# A nanobody against a chorismate mutase domain, swap by swap

An arginine stands near the end of a helix in this chorismate mutase domain-containing protein from an Actinomycetes bacterium. It offers a partner both a charged tip and a long aliphatic stem. Two valines lie beside it, and a second helix and nearby loops complete the site.

Target sequence: MGEQSRMSTENYPSDETLAATRREINEIDQKLLELLNRRLEIVRTLHVHKVRAGLPLRDMAREESMVEQLVEANTGTLSPTGVRRFFTHLLDLIREEIHGA

Starting nanobody: QVQLVESGGGLVQAGGSLRLSCAASGFTERIELEAWYRQAPGKEREWVAAIFVKDNLIRYADSVKGRFTISRDNAKNTVYLQMNSLKPEDTAVYYCNVYVERRPRGLKSYWGQGTQVTVSA

The predicted pose of the binder on its target:
Amino acid sequence: MGEQSRMSTENYPSDETLAATRREINEIDQKLLELLNRRLEIVRTLHVHKVRAGLPLRDMAREESMVEQLVEANTGTLSPTGVRRFFTHLLDLIREEIHGA
Amino acid sequence: QVQLVESGGGLVQAGGSLRLSCAASGFTERIELEAWYRQAPGKEREWVAAIFVKDNLIRYADSVKGRFTISRDNAKNTVYLQMNSLKPEDTAVYYCNVYVERRPRGLKSYWGQGTQVTVSA
């Protein structure tokens, strides 16, 4: 009865902790979306600059180097495979947005 | 309403010519760049040619230099792609693309529906 009562009482903090955690995740996701859209705007500007200057429009070696630098810079719990997977897909997404495919 | 309407695609024998058109309407923001892209079956879409509206600077992909000519008729708000000396590898859907300045900063991109060009051997 005491353990059940304490668990029942602390389930209120657990419910509020869940709601607070969900709010934090939503805020992070909104910031991620904002950063993705900002990145796309910068890449569009860069793309137009490259067209104007007659520069190569795709640099696969630079893209691969950028991803590996992010793997090496990672201090968090996301795995090296996770970092590579995410940023490879991000680069593919941005290219599709630029080229309409 | 913004519209990009492509026309002029078709079937042509190798060595032949086609002229593509892209009529632009409904833009309220200043157009910075008009471009042509193409996508062959099973390949990624690739840039072909571009014209910058303010100074008429023109750029081509290496694969089409000397064979393709981009031009613009400002009165009709229409961009053209004259394609000469066509090769089977030019077979693709050709897309019109427009970049406009977005206030306060950035660029917005618009696409046409595409027009098929088929070059037979």
């Amino acid at each position: 009865m005491g353990e059940q009562s304490r668990m029942s009482t602390e389930n209120y903090p657990s419910d509020e902790t869940l709601a607070a955690t969900r709010r934090e995740i939503n805020e992070i996701d909104q910031k991620l979306l904002e950063l993705l859209n900002r990145r796309l705007e910068i890449v569009r500007t860069l793309h137009v600059h490259k067209v104007r200057a007659g520069l190569p429009l795709r640099d696969m070696a630079r893209e691969e180097s950028m991803v590996e630098q992010l793997v090496e810079a990672n201090t968090g719990t996301l795995s090296p495979t996770g970092v590579r997977r995410f940023f490879t897909h991000l680069l593919d997404l941005i290219r599709e947005e630029i080229h309409g495919a | 309403q913004v519209q990009l309407v492509e026309s002029g695609g078709g079937l042509v024998q190798a060595g032949g010519s086609l002229r593509l058109s892209c009529a632009a309407s409904g833009f309220t923001e200043r157009i910075e760049l008009e471009a042509w892209y193409r996508q062959a079956p099973g390949k990624e879409r690739e840039w072909v040619a571009a014209i910058f509206v303010k100074d008429n600077l023109i750029r081509y992909a290496d694969s089409v230099k000397g064979r393709f000519t981009i031009s613009r008729d400002n009165a009709k708000n229409t961009v053209y792609l004259q394609m000469n000396s066509l090769k089977p590898e030019d077979t693709a859907v050709y897309y019109c693309n427009v970049y406009v300045e977005r206030r306060p900063r950035g660029l917005k991109s618009y696409w046409g529906q595409g027009t098929q060009v088929t070059v037979s051997a």

All structures and binding outcomes here are computational predictions, not measurements. Numbering runs sequentially along each chain and follows no antibody scheme.

At the outset, the binder's CDR2 surrounds that arginine, target R52. CDR1 and CDR3 meet target V48, while framework residues cover target H99 and G100. Each mutant is built from, and compared with, the best design so far, called the template.

## D55S

Carrying D55S, the nanobody is predicted to bind far worse than the template. In CDR2, D55 forms a salt bridge with target R52. Serine is shorter and uncharged, and the mutant has no reliable placement on the target, which suggests that the charge pair helps anchor the loop. D55 stays.

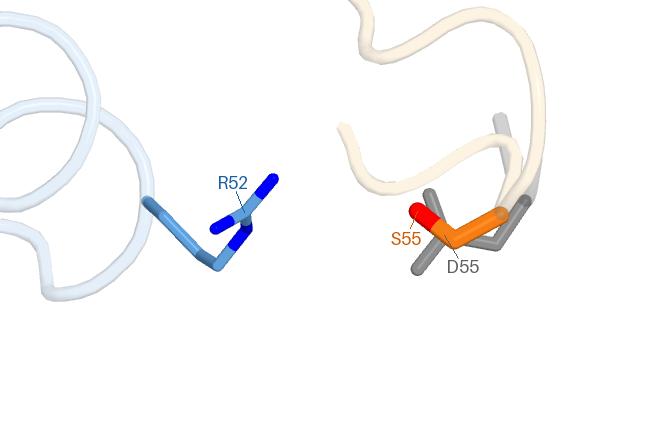
D55S beside target R52, with the old side chain gray, the new one orange and the target blue. Dashes in these pictures mark polar contacts in a single prediction; only those that persist from model to model count as bonds in the text.

## E32D + F52R + L107F

When you put E32D + F52R + L107F into the binder, predicted affinity falls steeply. In the template, E32 of CDR1 grazes target V48, L107 of CDR3 rests against it, and F52 of CDR2 covers target V48, V51 and R52. The mutant finds no convincing fit. Replacing an aromatic ring with a positive charge beside target R52 is a plausible cause, but the swaps cannot be separated. None is kept.

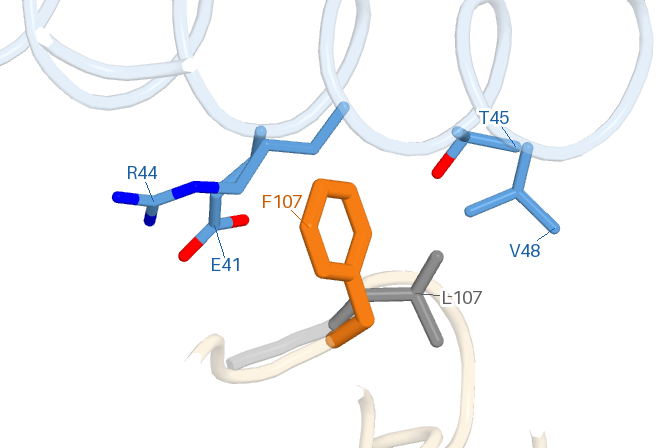
L107F, overlaid on the template's pose, with target E41, R44, T45 and V48.

## L33I + R59Q + Y99H

The predicted verdict on L33I + R59Q + Y99H is a loss in affinity. Binder L33 contacts target V48, R59 lies against target V51 and hydrogen-bonds to the backbone of target R52, and Y99 spans target R44, H47 and V48. Reshaping all three CDRs may loosen this fit, though the mutant's placement is too uncertain to show how. The template stands.

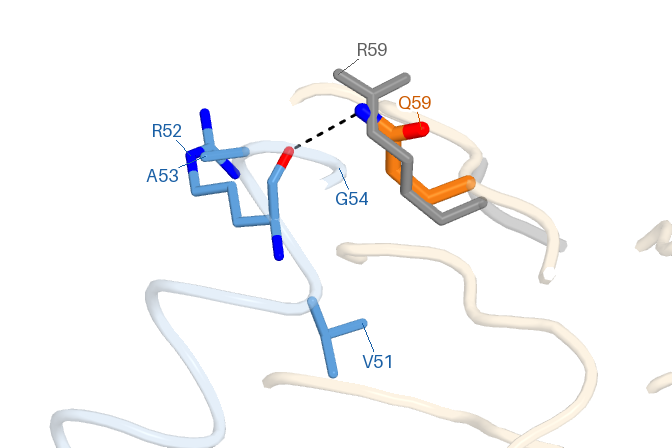
R59Q with target V51, R52, A53 and G54.

## L33P + Y99R + S109R

With L33P + Y99R + S109R, the nanobody is expected to bind far worse. Binder L33 and Y99 normally cover target V48, and S109 in CDR3 brushes target R44. No dependable complex emerges for the mutant. Proline may distort CDR1, and the new arginines may repel target R44. All three swaps are dropped.

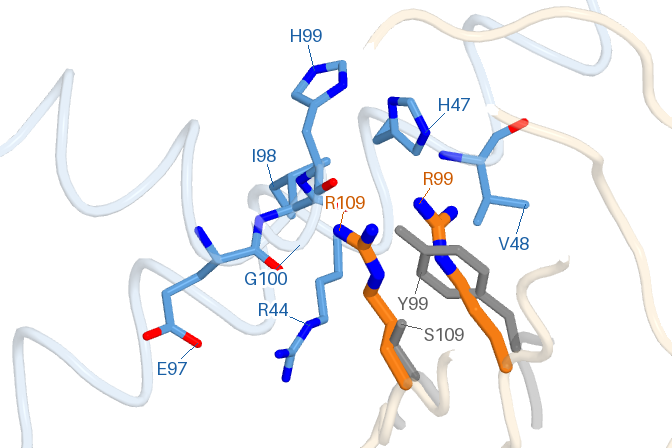
Y99R + S109R, overlaid on the template's pose, near target R44, H47, V48 and H99.

## L107H

Put L107H into the binder, and predicted affinity rises. Leucine at this CDR3 position reaches only target V48. Histidine keeps that contact, lies against target R44 and T45, and hydrogen-bonds to T45, while its backbone bonds to T45 and to the backbone of target E41. A ring that can both pack and hydrogen-bond seems to suit this polar border of the valine patch. The mutant becomes the template.

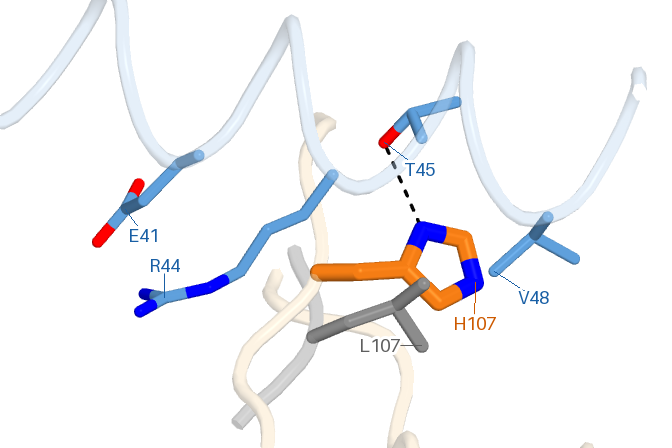
L107H with target E41, R44, T45 and V48.

## G106L

For G106L, the prediction is a loss in affinity. Glycine in CDR3 skims target R38, E41, I42 and T45. Leucine settles against E41, but binder R102 loses its salt bridge to that residue, and binder R105 trades contacts with target R38 and I42 for a backbone hydrogen bond to T45. The added bulk probably shifts the loop, and glycine is retained.

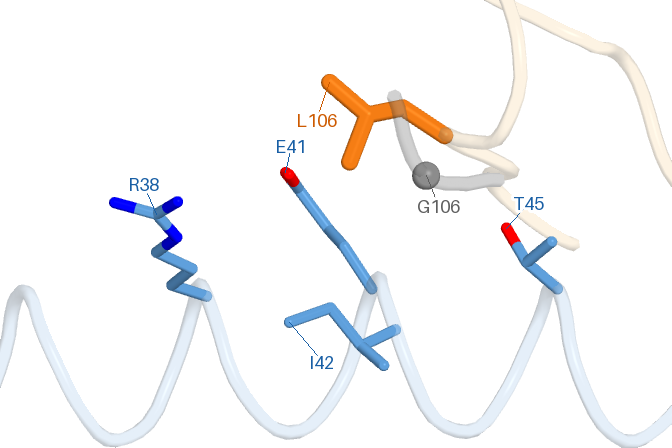
G106L with target R38, E41, I42 and T45.

## K54S

Carrying K54S, the nanobody is predicted to bind much like the template. This CDR2 lysine makes no lasting contact, and serine only brushes target R52, so the position appears peripheral. The swap is not adopted.

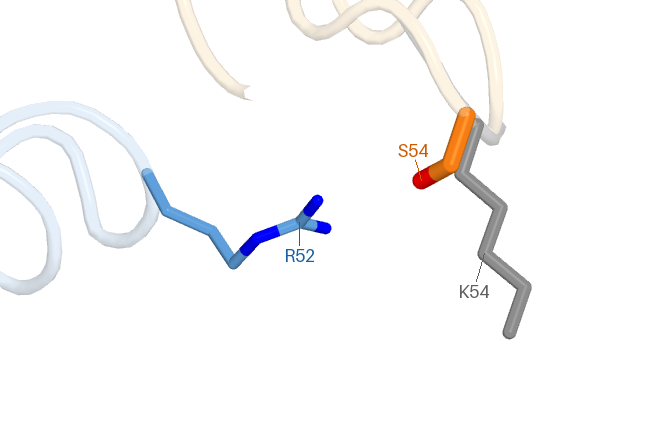
K54S near target R52.

## L33R + L57I + G106K

When L33R + L57I + G106K enter the binder, computed affinity drops sharply. The nanobody docks differently. Its residue 33 leaves target V48 and V51 to form a salt bridge with E68 and touch V71 and P80. Its residue 57 moves from target R52 to R84, and its K106 finds no steady partner. A charge may be unwelcome on the valine patch, although no swap is tested alone here. The template is unchanged.

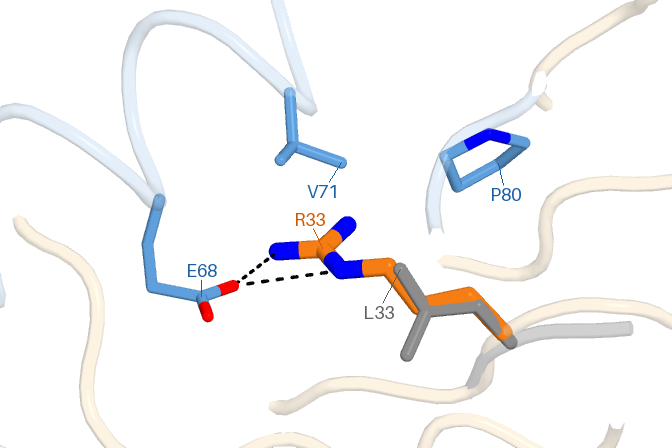
L33R with target E68, V71 and P80, the old binder overlaid on the new pose.

## S109D

S109D reads as a loss in predicted affinity. The binder's serine hydrogen-bonds to target R44, whereas aspartate lies against it and forms a salt bridge. That looks favorable, so the contacts do not explain the result. The template keeps serine.

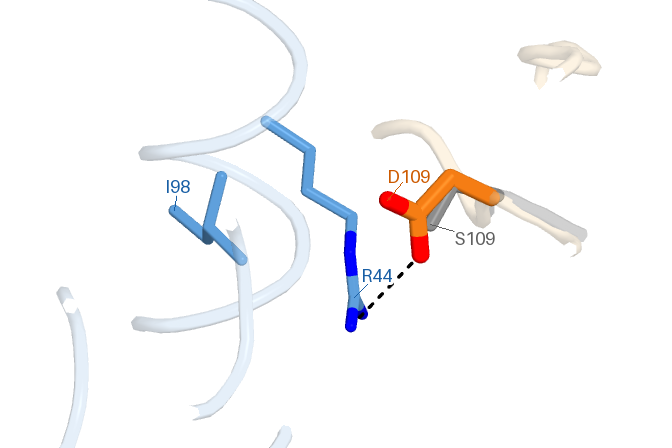
S109D with target R44 and I98.

## R102L

Bearing R102L, the nanobody is expected to bind about as well as the template. In CDR3, a salt bridge to target E41 gives way to simple packing against the same residue, suggesting that this charge pair is dispensable. R102 remains.

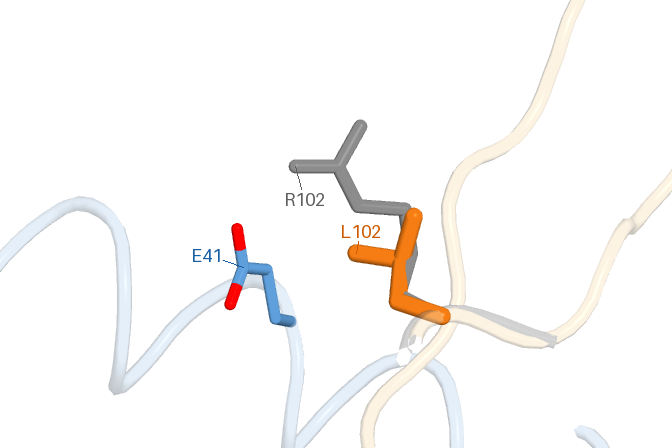
R102L beside target E41.

## D55I

When you put D55I into the binder, predicted affinity falls a long way. Isoleucine cannot form the salt bridge to target R52, and the mutant has no trustworthy placement. A hydrophobic side chain thus fares as poorly as a small polar one, pointing to the missing carboxylate. D55 stays.

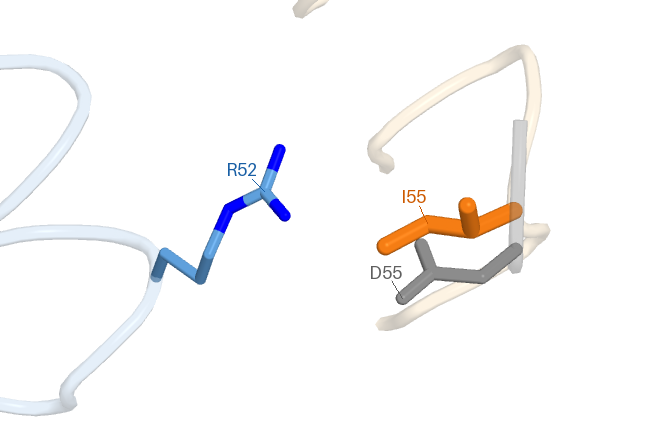
D55I beside target R52.

## R59V

The computed verdict on R59V is weaker binding. The CDR2 arginine hydrogen-bonds to the backbone of target V51 and R52 and rests against V51 and G54. Valine only grazes V51 and R52. Helix ends expose carbonyl oxygens, which probably favor a long hydrogen-bond donor here. The swap is discarded.

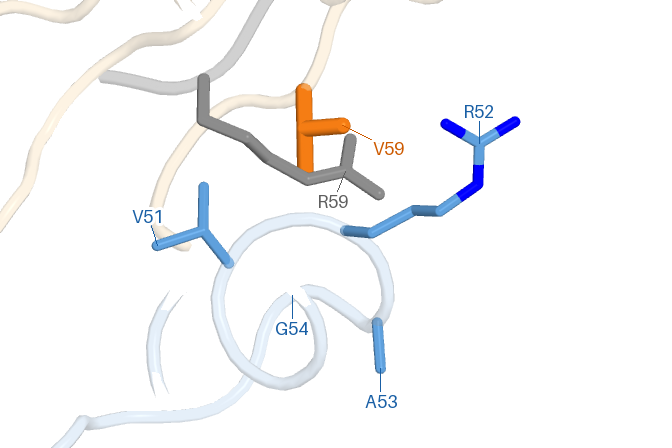
R59V with target V51, R52, A53 and G54.

## L33M + H107L + S109D

Carrying L33M + H107L + S109D, the nanobody is predicted to bind worse. Binder M33 preserves contact with target V48 and V51, and D109 pairs with target R44. Binder L107, however, touches only target V48, giving up the hydrogen bonds to E41 and T45. Leucine at 107 and aspartate at 109 have each fared worse in single comparisons, so either may contribute. The template stands.

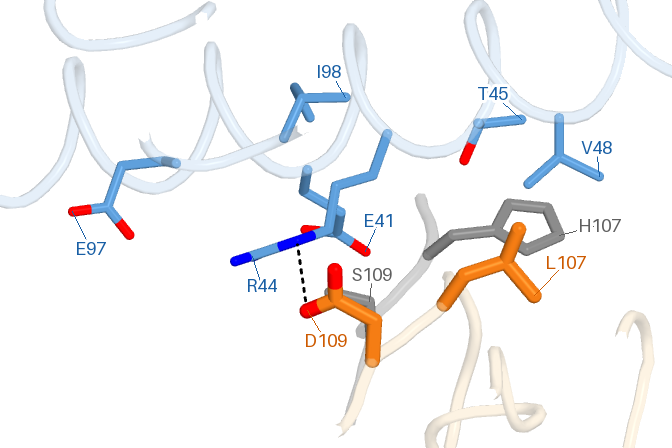
H107L + S109D near target E41, R44, T45 and V48.

## H107N

Put H107N into the binder, and modelled affinity falls. Asparagine still hydrogen-bonds to target T45 but loses the packing and the backbone bonds, and binder S109 lets go of target R44. Polarity alone seems insufficient without the ring. H107 is retained.

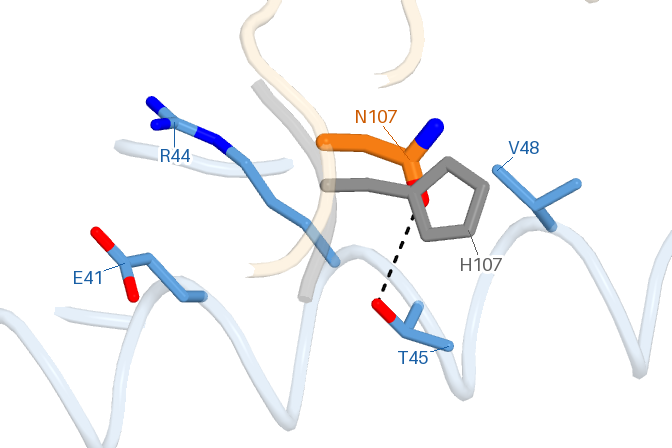
H107N with target E41, R44, T45 and V48.

## R102Y

For R102Y, the prediction is no real difference. Tyrosine lies against target E41 and hydrogen-bonds to it. Binder R103 takes over the salt bridge, while also approaching the like charge of target R38. These changes may balance out, and the template is unchanged.

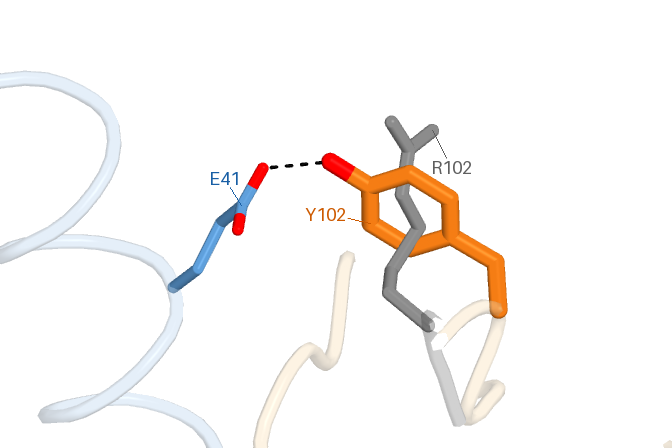
R102Y beside target E41.

## L33M + E34M + S109D

Carrying L33M + E34M + S109D, the nanobody is predicted to bind better than the template. Binder M33 keeps target V48 but loses V51. Binder D109 forms a salt bridge with target R44, which also gains a hydrogen bond from framework Y37. Neither glutamate nor methionine at CDR1 position 34 makes lasting contact with the target.

S109D alone is unfavorable, so context appears to matter. Removing the charge of E34 might help the binder accommodate D109, but no mutant isolates that effect. All three swaps are carried forward.

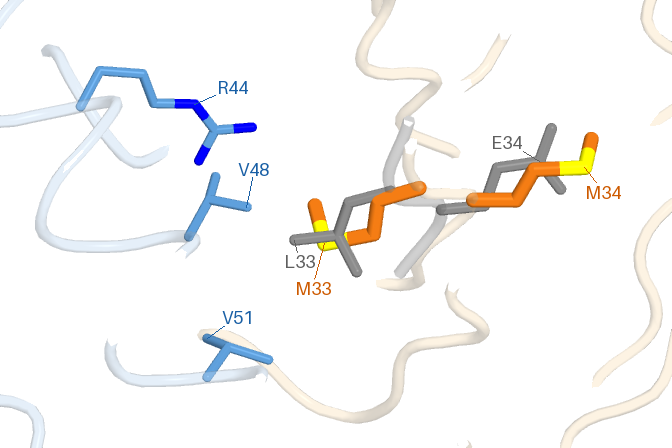
L33M + E34M with target R44, V48 and V51.

## L33M + E34M + L107H + S109D

This combination is the best design overall. It is predicted to bind far better than the starting nanobody, with moderate confidence in the modelled interface.

Final sequence: QVQLVESGGGLVQAGGSLRLSCAASGFTERIEMMAWYRQAPGKEREWVAAIFVKDNLIRYADSVKGRFTISRDNAKNTVYLQMNSLKPEDTAVYYCNVYVERRPRGHKDYWGQGTQVTVSA

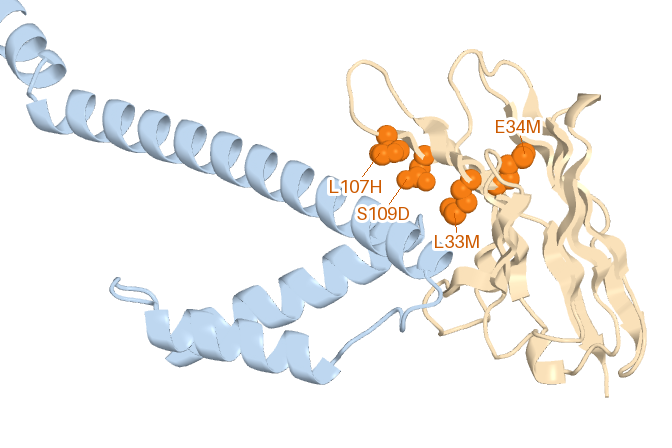
The final complex, with the target pale blue, the binder pale orange and side chains that differ from the start as orange spheres.

## What the target wants

Around target R52, the predictions favor a carboxylate at binder position 55 and a long hydrogen-bond donor, arginine, at 59. Over target V48 and V51, they favor hydrophobic cover from binder F52, Y99 and leucine or methionine at 33, although that evidence comes from combined swaps. Framework Y37, R45, W47 and W111 extend the interface but are untested.

At binder position 107, histidine is preferred to leucine or asparagine, apparently because it combines packing with hydrogen bonding, though it is not among the final model's main contacts. Binder D109 pairs with target R44, yet features in a predicted gain only alongside L33M + E34M. Binder positions 54 and 102 tolerate the replacements tried.

The predictions advise against neutralizing binder D55, shortening R59 or adding bulk at G106 and, less certainly, against placing arginine at 33, 52 or 99. A new salt bridge does not by itself ensure better predicted binding.